A binder for this site on a bacterial acetyltransferase (GNAT) domain-containing protein faced a mixed chemical problem. Hydrophobic side chains lay among lysines and acidic residues, so covering the greasy parts risked stripping water from charges without offering them a partner.

The target sequence was: MFMESRNQLSEQMKKCHFSDWERVFAALDGDHIAGYCTLAKTDCIPDVSYTPYIGFVFVGEQYRSNQLSEKLILSALAYAKELGFDKAYLVSDHVNLYEKYGFVKIDEKEAPWGAMDTIFMHLT

The starting nanobody (VHH) was: QVQLQESGGGLVQAGGSLRLSCAVSGISSSKVNMYWYRQAPGKQRELVAIIALEGYTKYADSAKGRFTISRDNTKNTVYLQMDNLKPEDTAVYYCNAENSRGPYWGQGTQVTVSS

Here is the predicted structure of the unmutated complex.
Amino acid sequence: MFMESRNQLSEQMKKCHFSDWERVFAALDGDHIAGYCTLAKTDCIPDVSYTPYIGFVFVGEQYRSNQLSEKLILSALAYAKELGFDKAYLVSDHVNLYEKYGFVKIDEKEAPWGAMDTIFMHLT
Amino acid sequence: QVQLQESGGGLVQAGGSLRLSCAVSGISSSKVNMYWYRQAPGKQRELVAIIALEGYTKYADSAKGRFTISRDNTKNTVYLQMDNLKPEDTAVYYCNAENSRGPYWGQGTQVTVSS
Repeated sequence: MFMESRNQLSEQMKKCHFSDWERVFAALDGDHIAGYCTLAKTDCIPDVSYTPYIGFVFVGEQYRSNQLSEKLILSALAYAKELGFDKAYLVSDHVNLYEKYGFVKIDEKEAPWGAMDTIFMHLT
Repeated sequence: QVQLQESGGGLVQAGGSLRLSCAVSGISSSKVNMYWYRQAPGKQRELVAIIALEGYTKYADSAKGRFTISRDNTKNTVYLQMDNLKPEDTAVYYCNAENSRGPYWGQGTQVTVSS
């Protein structure tokens, strides 16, 4: 559901206090945001050492056939490498989605709301 | 206290083979993600191979087809079998373990490949 995800992400981004290296990556089509993701120090799972995270990956419904998710992820990975990280992480319960982008499952942890989430890793 | 100890490095002729070992203590090797990194003089440390908790493996392009990472949980040890070695494989090889509590590093073992 595209509209619900967009609204939820916007509110979460407004609540986040990004540090000087954390970043939002956006794909624009004129004035329209076609998709976005973040590179951040933490994600929803507490008390883990994994950092940095690629999060809030979103591509608008009308743009999803344009491989924008992959381009956004690659941009975040390139930036993480520029910062000196050799790995980046992602939390998701999706199956067979992030594996297509080269992510590898490296852990499972219970989210604060009780569901089990997978922690994925990608080389930068 | 988690400790990693690499061994099995040394001098080898190009085209030869070496098997590196990483003995893990203080944690079960089945409870951590394990990696091999290497660092050649004057270069950045680079990832060589991964073995994840569920046995998934992945290799850097420079190692693919020549190196094999494996795990023996009964010996709490991770291995890197290196075949068809080339002079550019000369580096200090580091074992690295990772779980939710942090990365853990070994001291490194020197691999030198002569032409």

Numbering runs sequentially along each chain, not by an antibody scheme. Every structure and every verdict on binding here came from computation, not from experiment.

The site comprised strand residues (K87, Y89, V104 to K109, M121, L123) and loop residues (D47 to Y50, D86, G102). The nanobody's CDR1 loop met target I106 and K87, CDR2 met V104 and K105, CDR3 reached V48 to Y50, K87, Y89 and K109, and the framework touched D86 and L123. A script made each candidate by mutating the best design so far, called the reference.

## Candidate 1: Y35→W and N99→H

Combining Y35→W in CDR1 with N99→H in CDR3 gave a poorer predicted binder. Y35 had rested against target K87, and the backbone of N99 had hydrogen-bonded to target S49. The candidate could not be placed reliably, so neither mutation could be singled out.

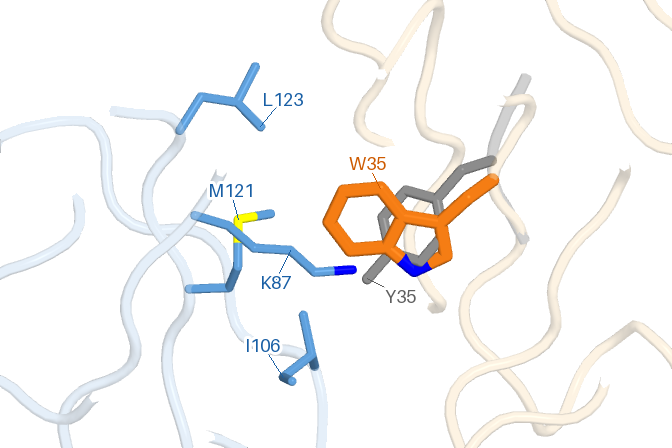
Y35→W is shown with the old side chain in gray, the new one in orange, and target K87, I106, M121 and L123 in blue. These views use one predicted model apiece and draw its polar contacts as dashes; the description keeps to bonds found in a majority of the models.

## Candidate 2: Y56→F

Y56→F in CDR2 left predicted binding about the same and was not kept. Both rings lay against target V104, suggesting that the tyrosine hydroxyl added little to this hydrophobic contact.

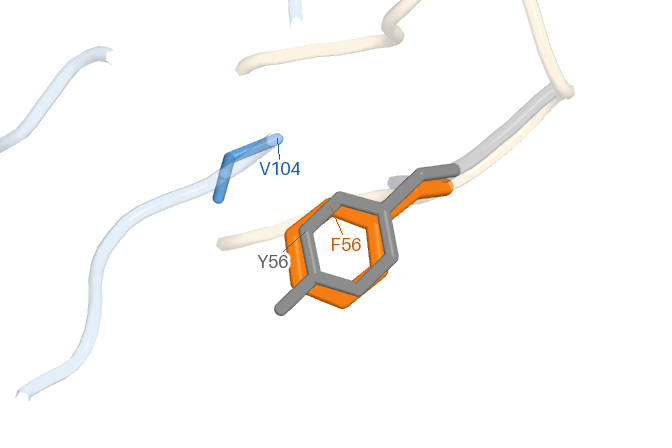
Y56→F is shown beside target V104.

## Candidate 3: Y35→R and L53→I

With Y35→R in CDR1 and L53→I in CDR2, the candidate was a poorer predicted binder. Y35 had contacted target K87 and L53 had grazed target I106, but the new arrangement was too uncertain to read. Both replacements of Y35 had now fared poorly, hinting that tyrosine suited the spot, although neither was tested alone.

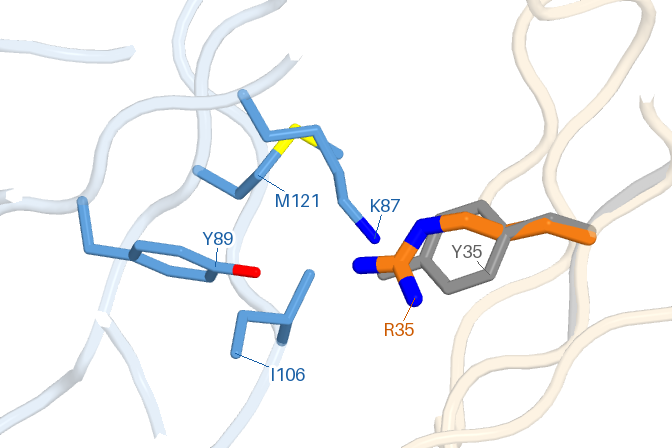
Y35→R is laid onto the reference's pose, with target K87, Y89, I106 and M121.

## Candidate 4: A52→S and Y56→L

The CDR2 pair A52→S and Y56→L produced a comparable predicted binder, and the reference stood. A52 had brushed target V104 and K105, while serine brushed only K105. Leucine preserved the contact with target V104, which binder K58 now joined, so an aromatic ring seemed dispensable at position 56.

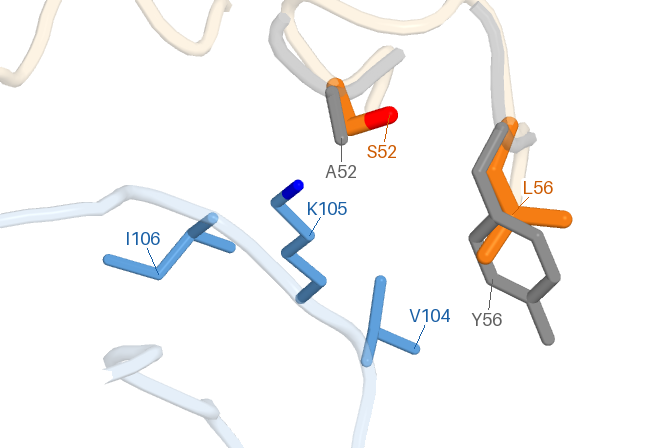
A52→S and Y56→L appear with target V104, K105 and I106.

## Candidate 5: E54→Y

E54→Y in CDR2 made a better predicted binder, which became the reference. The glutamate had formed a salt bridge with target K105, whereas tyrosine lay against both K105 and I106. An exposed salt bridge often earns little, because water already solvates both charges well. Covering the lysine's hydrocarbon stem and the neighbouring isoleucine was plausibly worth more.

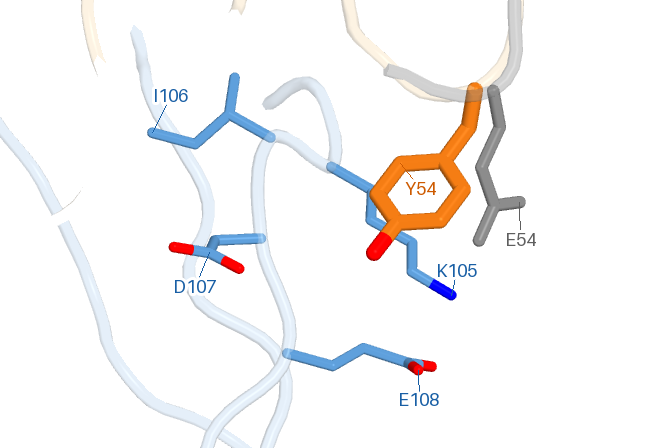
E54→Y is shown with target K105, I106, D107 and E108.

## Candidate 6: I50→F and N96→S

Predicted binding hardly moved with I50→F in CDR2 and N96→S in CDR3, and neither was retained. Position 50 exchanged target L123 for V104 and M121, while position 96 lost a faint contact with target K87. One hydrophobic contact may simply have stood in for another.

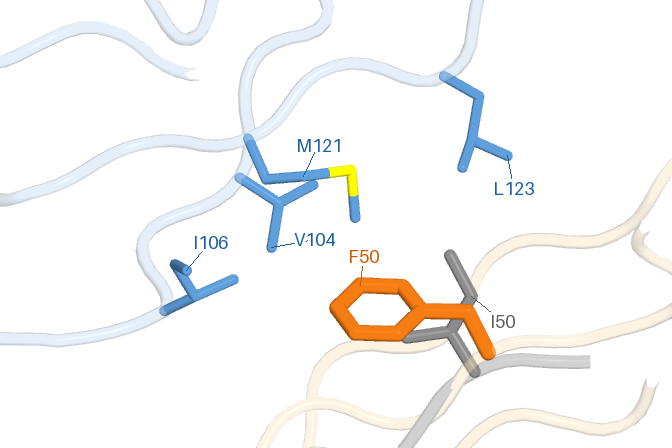
I50→F appears among target V104, I106, M121 and L123.

## Candidate 7: K58→N

K58→N in CDR2 yielded a better predicted binder and was carried forward. Lysine had leaned on target L123, which asparagine only skimmed. Binder L47 also lost its packing against L123, and binder S100 against target V48 and Y50. These losses did not explain the improvement.

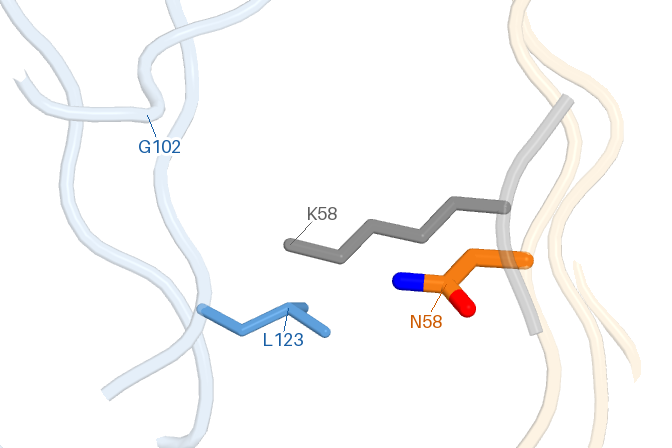
K58→N is shown near target G102 and L123.

## Candidate 8: G102→R

G102→R, in the binder's CDR3, gave a far poorer predicted binder. The glycine backbone had hydrogen-bonded to target S49, which arginine scarcely reached. Binder N99 lost its own backbone bond to S49 and binder E98 its packing against target Y89, although binder S100 regained target Y50. The long side chain probably disturbed how the loop sat.

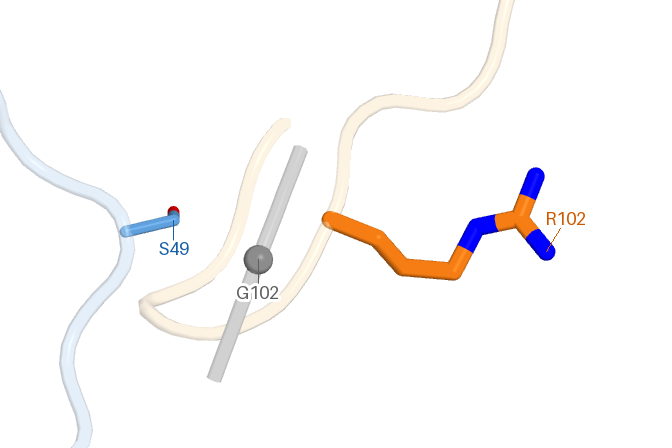
Binder G102→R is shown beside target S49.

## Candidate 9: L53→A and Y56→V

Together, L53→A and Y56→V in CDR2 made a much poorer predicted binder. Alanine gave up leucine's light contact with target K105 and I106, while valine still met target V104. Packing even appeared elsewhere, on target L123, D107 and V48, so the contacts accounted for neither the size of the drop nor its source.

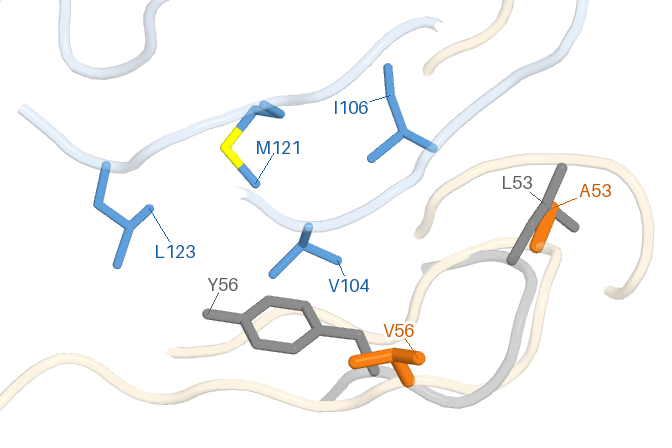
Y56→V and L53→A appear with target V104, I106, M121 and L123.

## Candidate 10: G102→T

The candidate carrying G102→T in CDR3 was a poorer predicted binder. The backbone bond to target S49 disappeared again, along with binder Y37's hydrogen bond to target D86 and binder E98's packing against target Y50. Binder L47 gained target K87 and L123, and binder I50 moved from L123 to M121. Branched threonine may have fitted this loop less easily than flexible glycine.

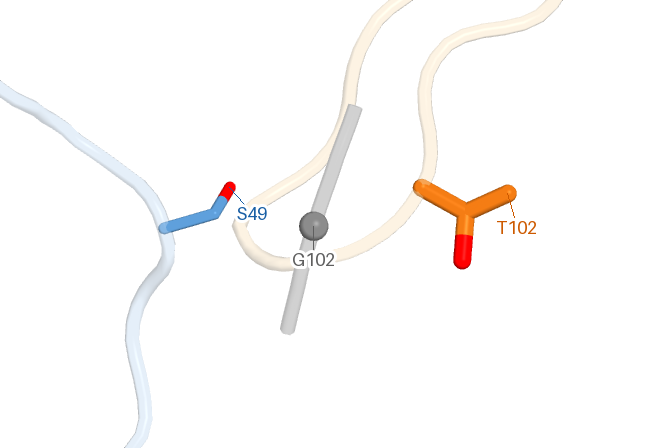
Binder G102→T is shown with target S49.

## Candidate 11: E98→M and G102→Y

E98→M and G102→Y, both in CDR3, resulted in a far poorer predicted binder. No dependable placement emerged. E98 had formed a salt bridge with target K87, hydrogen-bonded to Y89 and lain against Y50 and Y89. Methionine could not supply that charge, but tyrosine also put bulk where glycine had bonded to target S49, so either mutation could have been responsible.

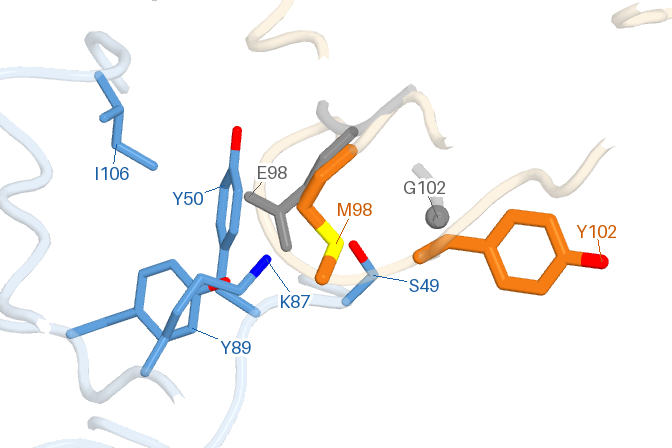
E98→M and G102→Y are laid onto the reference's pose, with target S49, Y50, K87, Y89 and I106.

## Candidate 12: L53→K and G102→S

Pairing L53→K in CDR2 with G102→S in CDR3 gave a better predicted binder, and both entered the reference. Where leucine had only grazed target K105 and I106, lysine lay against target D107 and formed a salt bridge with it. Serine lost the bond to target S49, with the same shifts elsewhere as threonine. The new charge pair was thus the likelier source of the gain, with the smaller serine perhaps tolerated, but neither mutation was isolated.

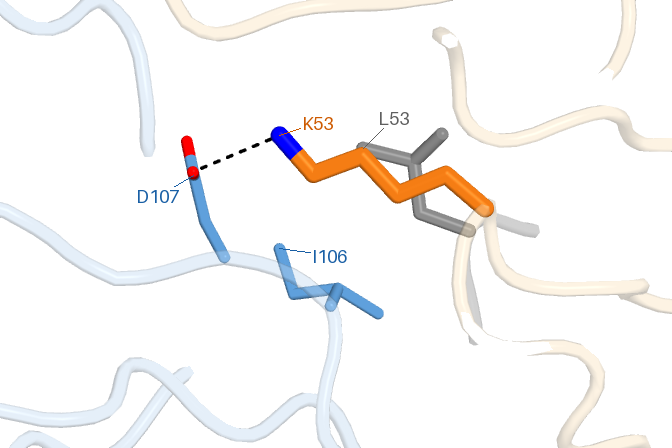
L53→K is shown with target I106 and D107.

## Candidate 13: N33→F

N33→F in CDR1 left a far poorer predicted binder. Asparagine had nestled against target I106 and hydrogen-bonded to its backbone, whereas the candidate had no trustworthy pose. The ring may have been too large for a position so close to the target strand.

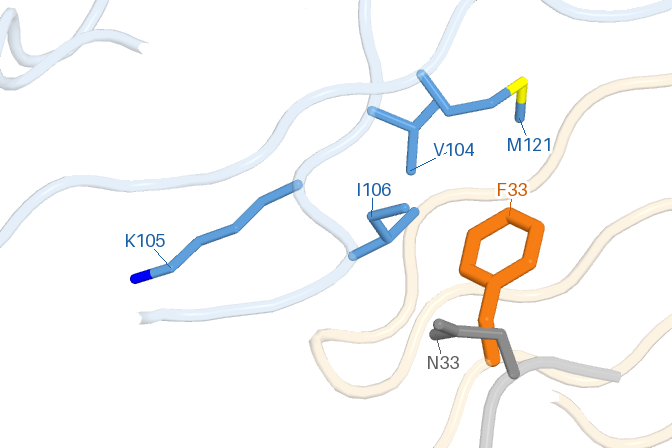
N33→F appears with target V104, K105, I106 and M121.

## Candidate 14: S29→F and P103→S

S29→F in CDR1 and P103→S in CDR3 produced a better predicted binder, the new reference. Neither position touched the target consistently before or after, and binder S100 lost a backbone hydrogen bond to target Y50. An effect on loop shape was possible, but the contacts offered no explanation.

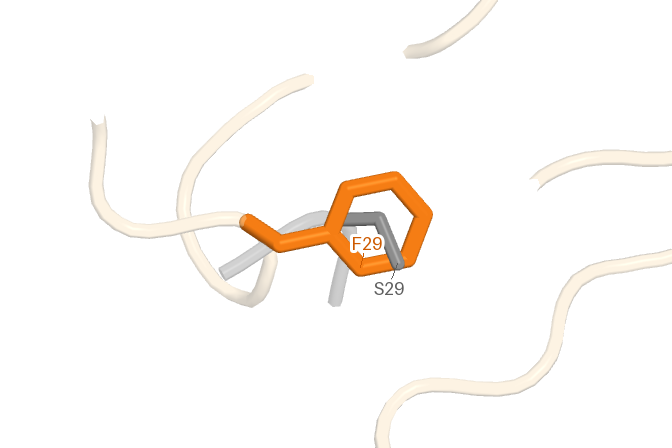
S29→F is shown with no target residue close enough to draw.

## Candidate 15: Y54→D and N99→E

With Y54→D in CDR2 and N99→E in CDR3, the result was a poorer predicted binder. Tyrosine had covered target K105, I106 and D107, while aspartate merely brushed K105. Position 99 stayed marginal, near target S49 and Y50. New contacts from binder E98 to target Y50 and Y89, and from binder R101 to target D47, did not compensate. Losing the ring was the likelier cause, given candidate 5.

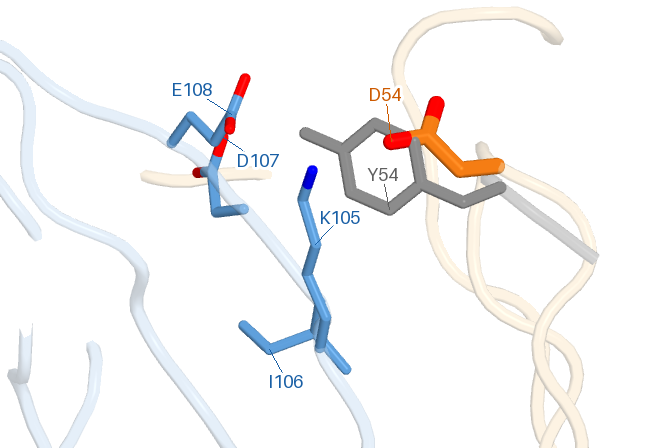
Y54→D is shown with target K105, I106, D107 and E108.

## Candidate 16: N33→H

N33→H in CDR1 made a much poorer predicted binder. Histidine kept both the packing against target I106 and the bond to its backbone. Elsewhere, binder K53 and N58 lost packing against target D107 and V104 respectively, while contacts appeared with target M121, D86 and L123. These exchanges did not clearly explain the drop, but the phenylalanine and histidine results together suggested that size or shape mattered beyond the hydrogen bond.

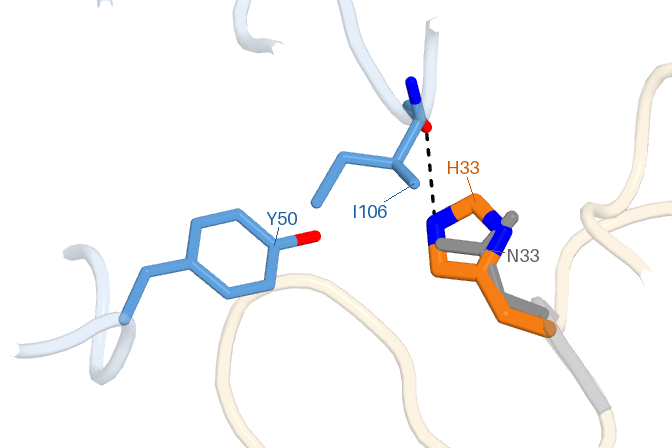
N33→H appears with target Y50 and I106.

## Candidate 17: Y56→R

Y56→R in CDR2 gave neither a better nor a poorer predicted binder and was not kept. Tyrosine by now rested on target K105, whereas arginine only skimmed target V104, again suggesting a tolerant position.

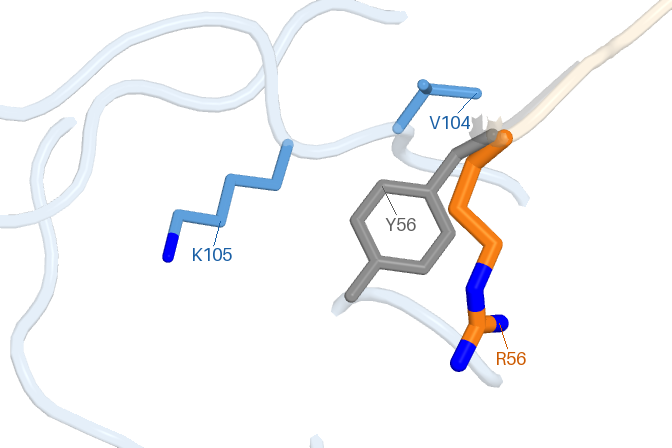
Y56→R is shown beside target V104 and K105.

## The final design

Candidate 14 was the best overall and a far better predicted binder than the start. It carried S29→F, L53→K, E54→Y, K58→N, G102→S and P103→S.

Its sequence was: QVQLQESGGGLVQAGGSLRLSCAVSGISFSKVNMYWYRQAPGKQRELVAIIAKYGYTNYADSAKGRFTISRDNTKNTVYLQMDNLKPEDTAVYYCNAENSRSSYWGQGTQVTVSS

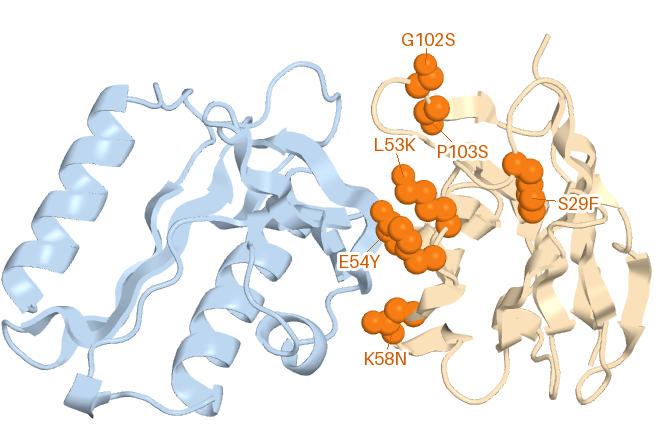
The final complex is shown with the target in pale blue, the binder in pale orange, and side chains that differ from the start as orange spheres.

## What the target wanted

Along the target strand from V104 to D107, the predictions favored a compact asparagine at binder position 33 bonding to the I106 backbone, a tyrosine at 54 covering K105 to D107, and probably a lysine at 53 pairing with D107. They also favored asparagine at 58, which in the final model bonded to the backbone of target G102 and met V104 and L123.

In the rest of that model, binder Y35, Y37, L47 and the acidic E98 surrounded target K87, binder R45 paired with target D86, and binder S100 hydrogen-bonded to target S49 and K109, though none was tested alone. Binder position 50 accepted either isoleucine or phenylalanine, and 56 accepted phenylalanine, leucine or arginine.

The predictions disfavored rings at binder position 33 and side chains larger than serine at 102. Less certainly, because the evidence came from paired mutations, they argued against replacing Y35 or E98, putting aspartate at 54, or shrinking 53 and 56 together.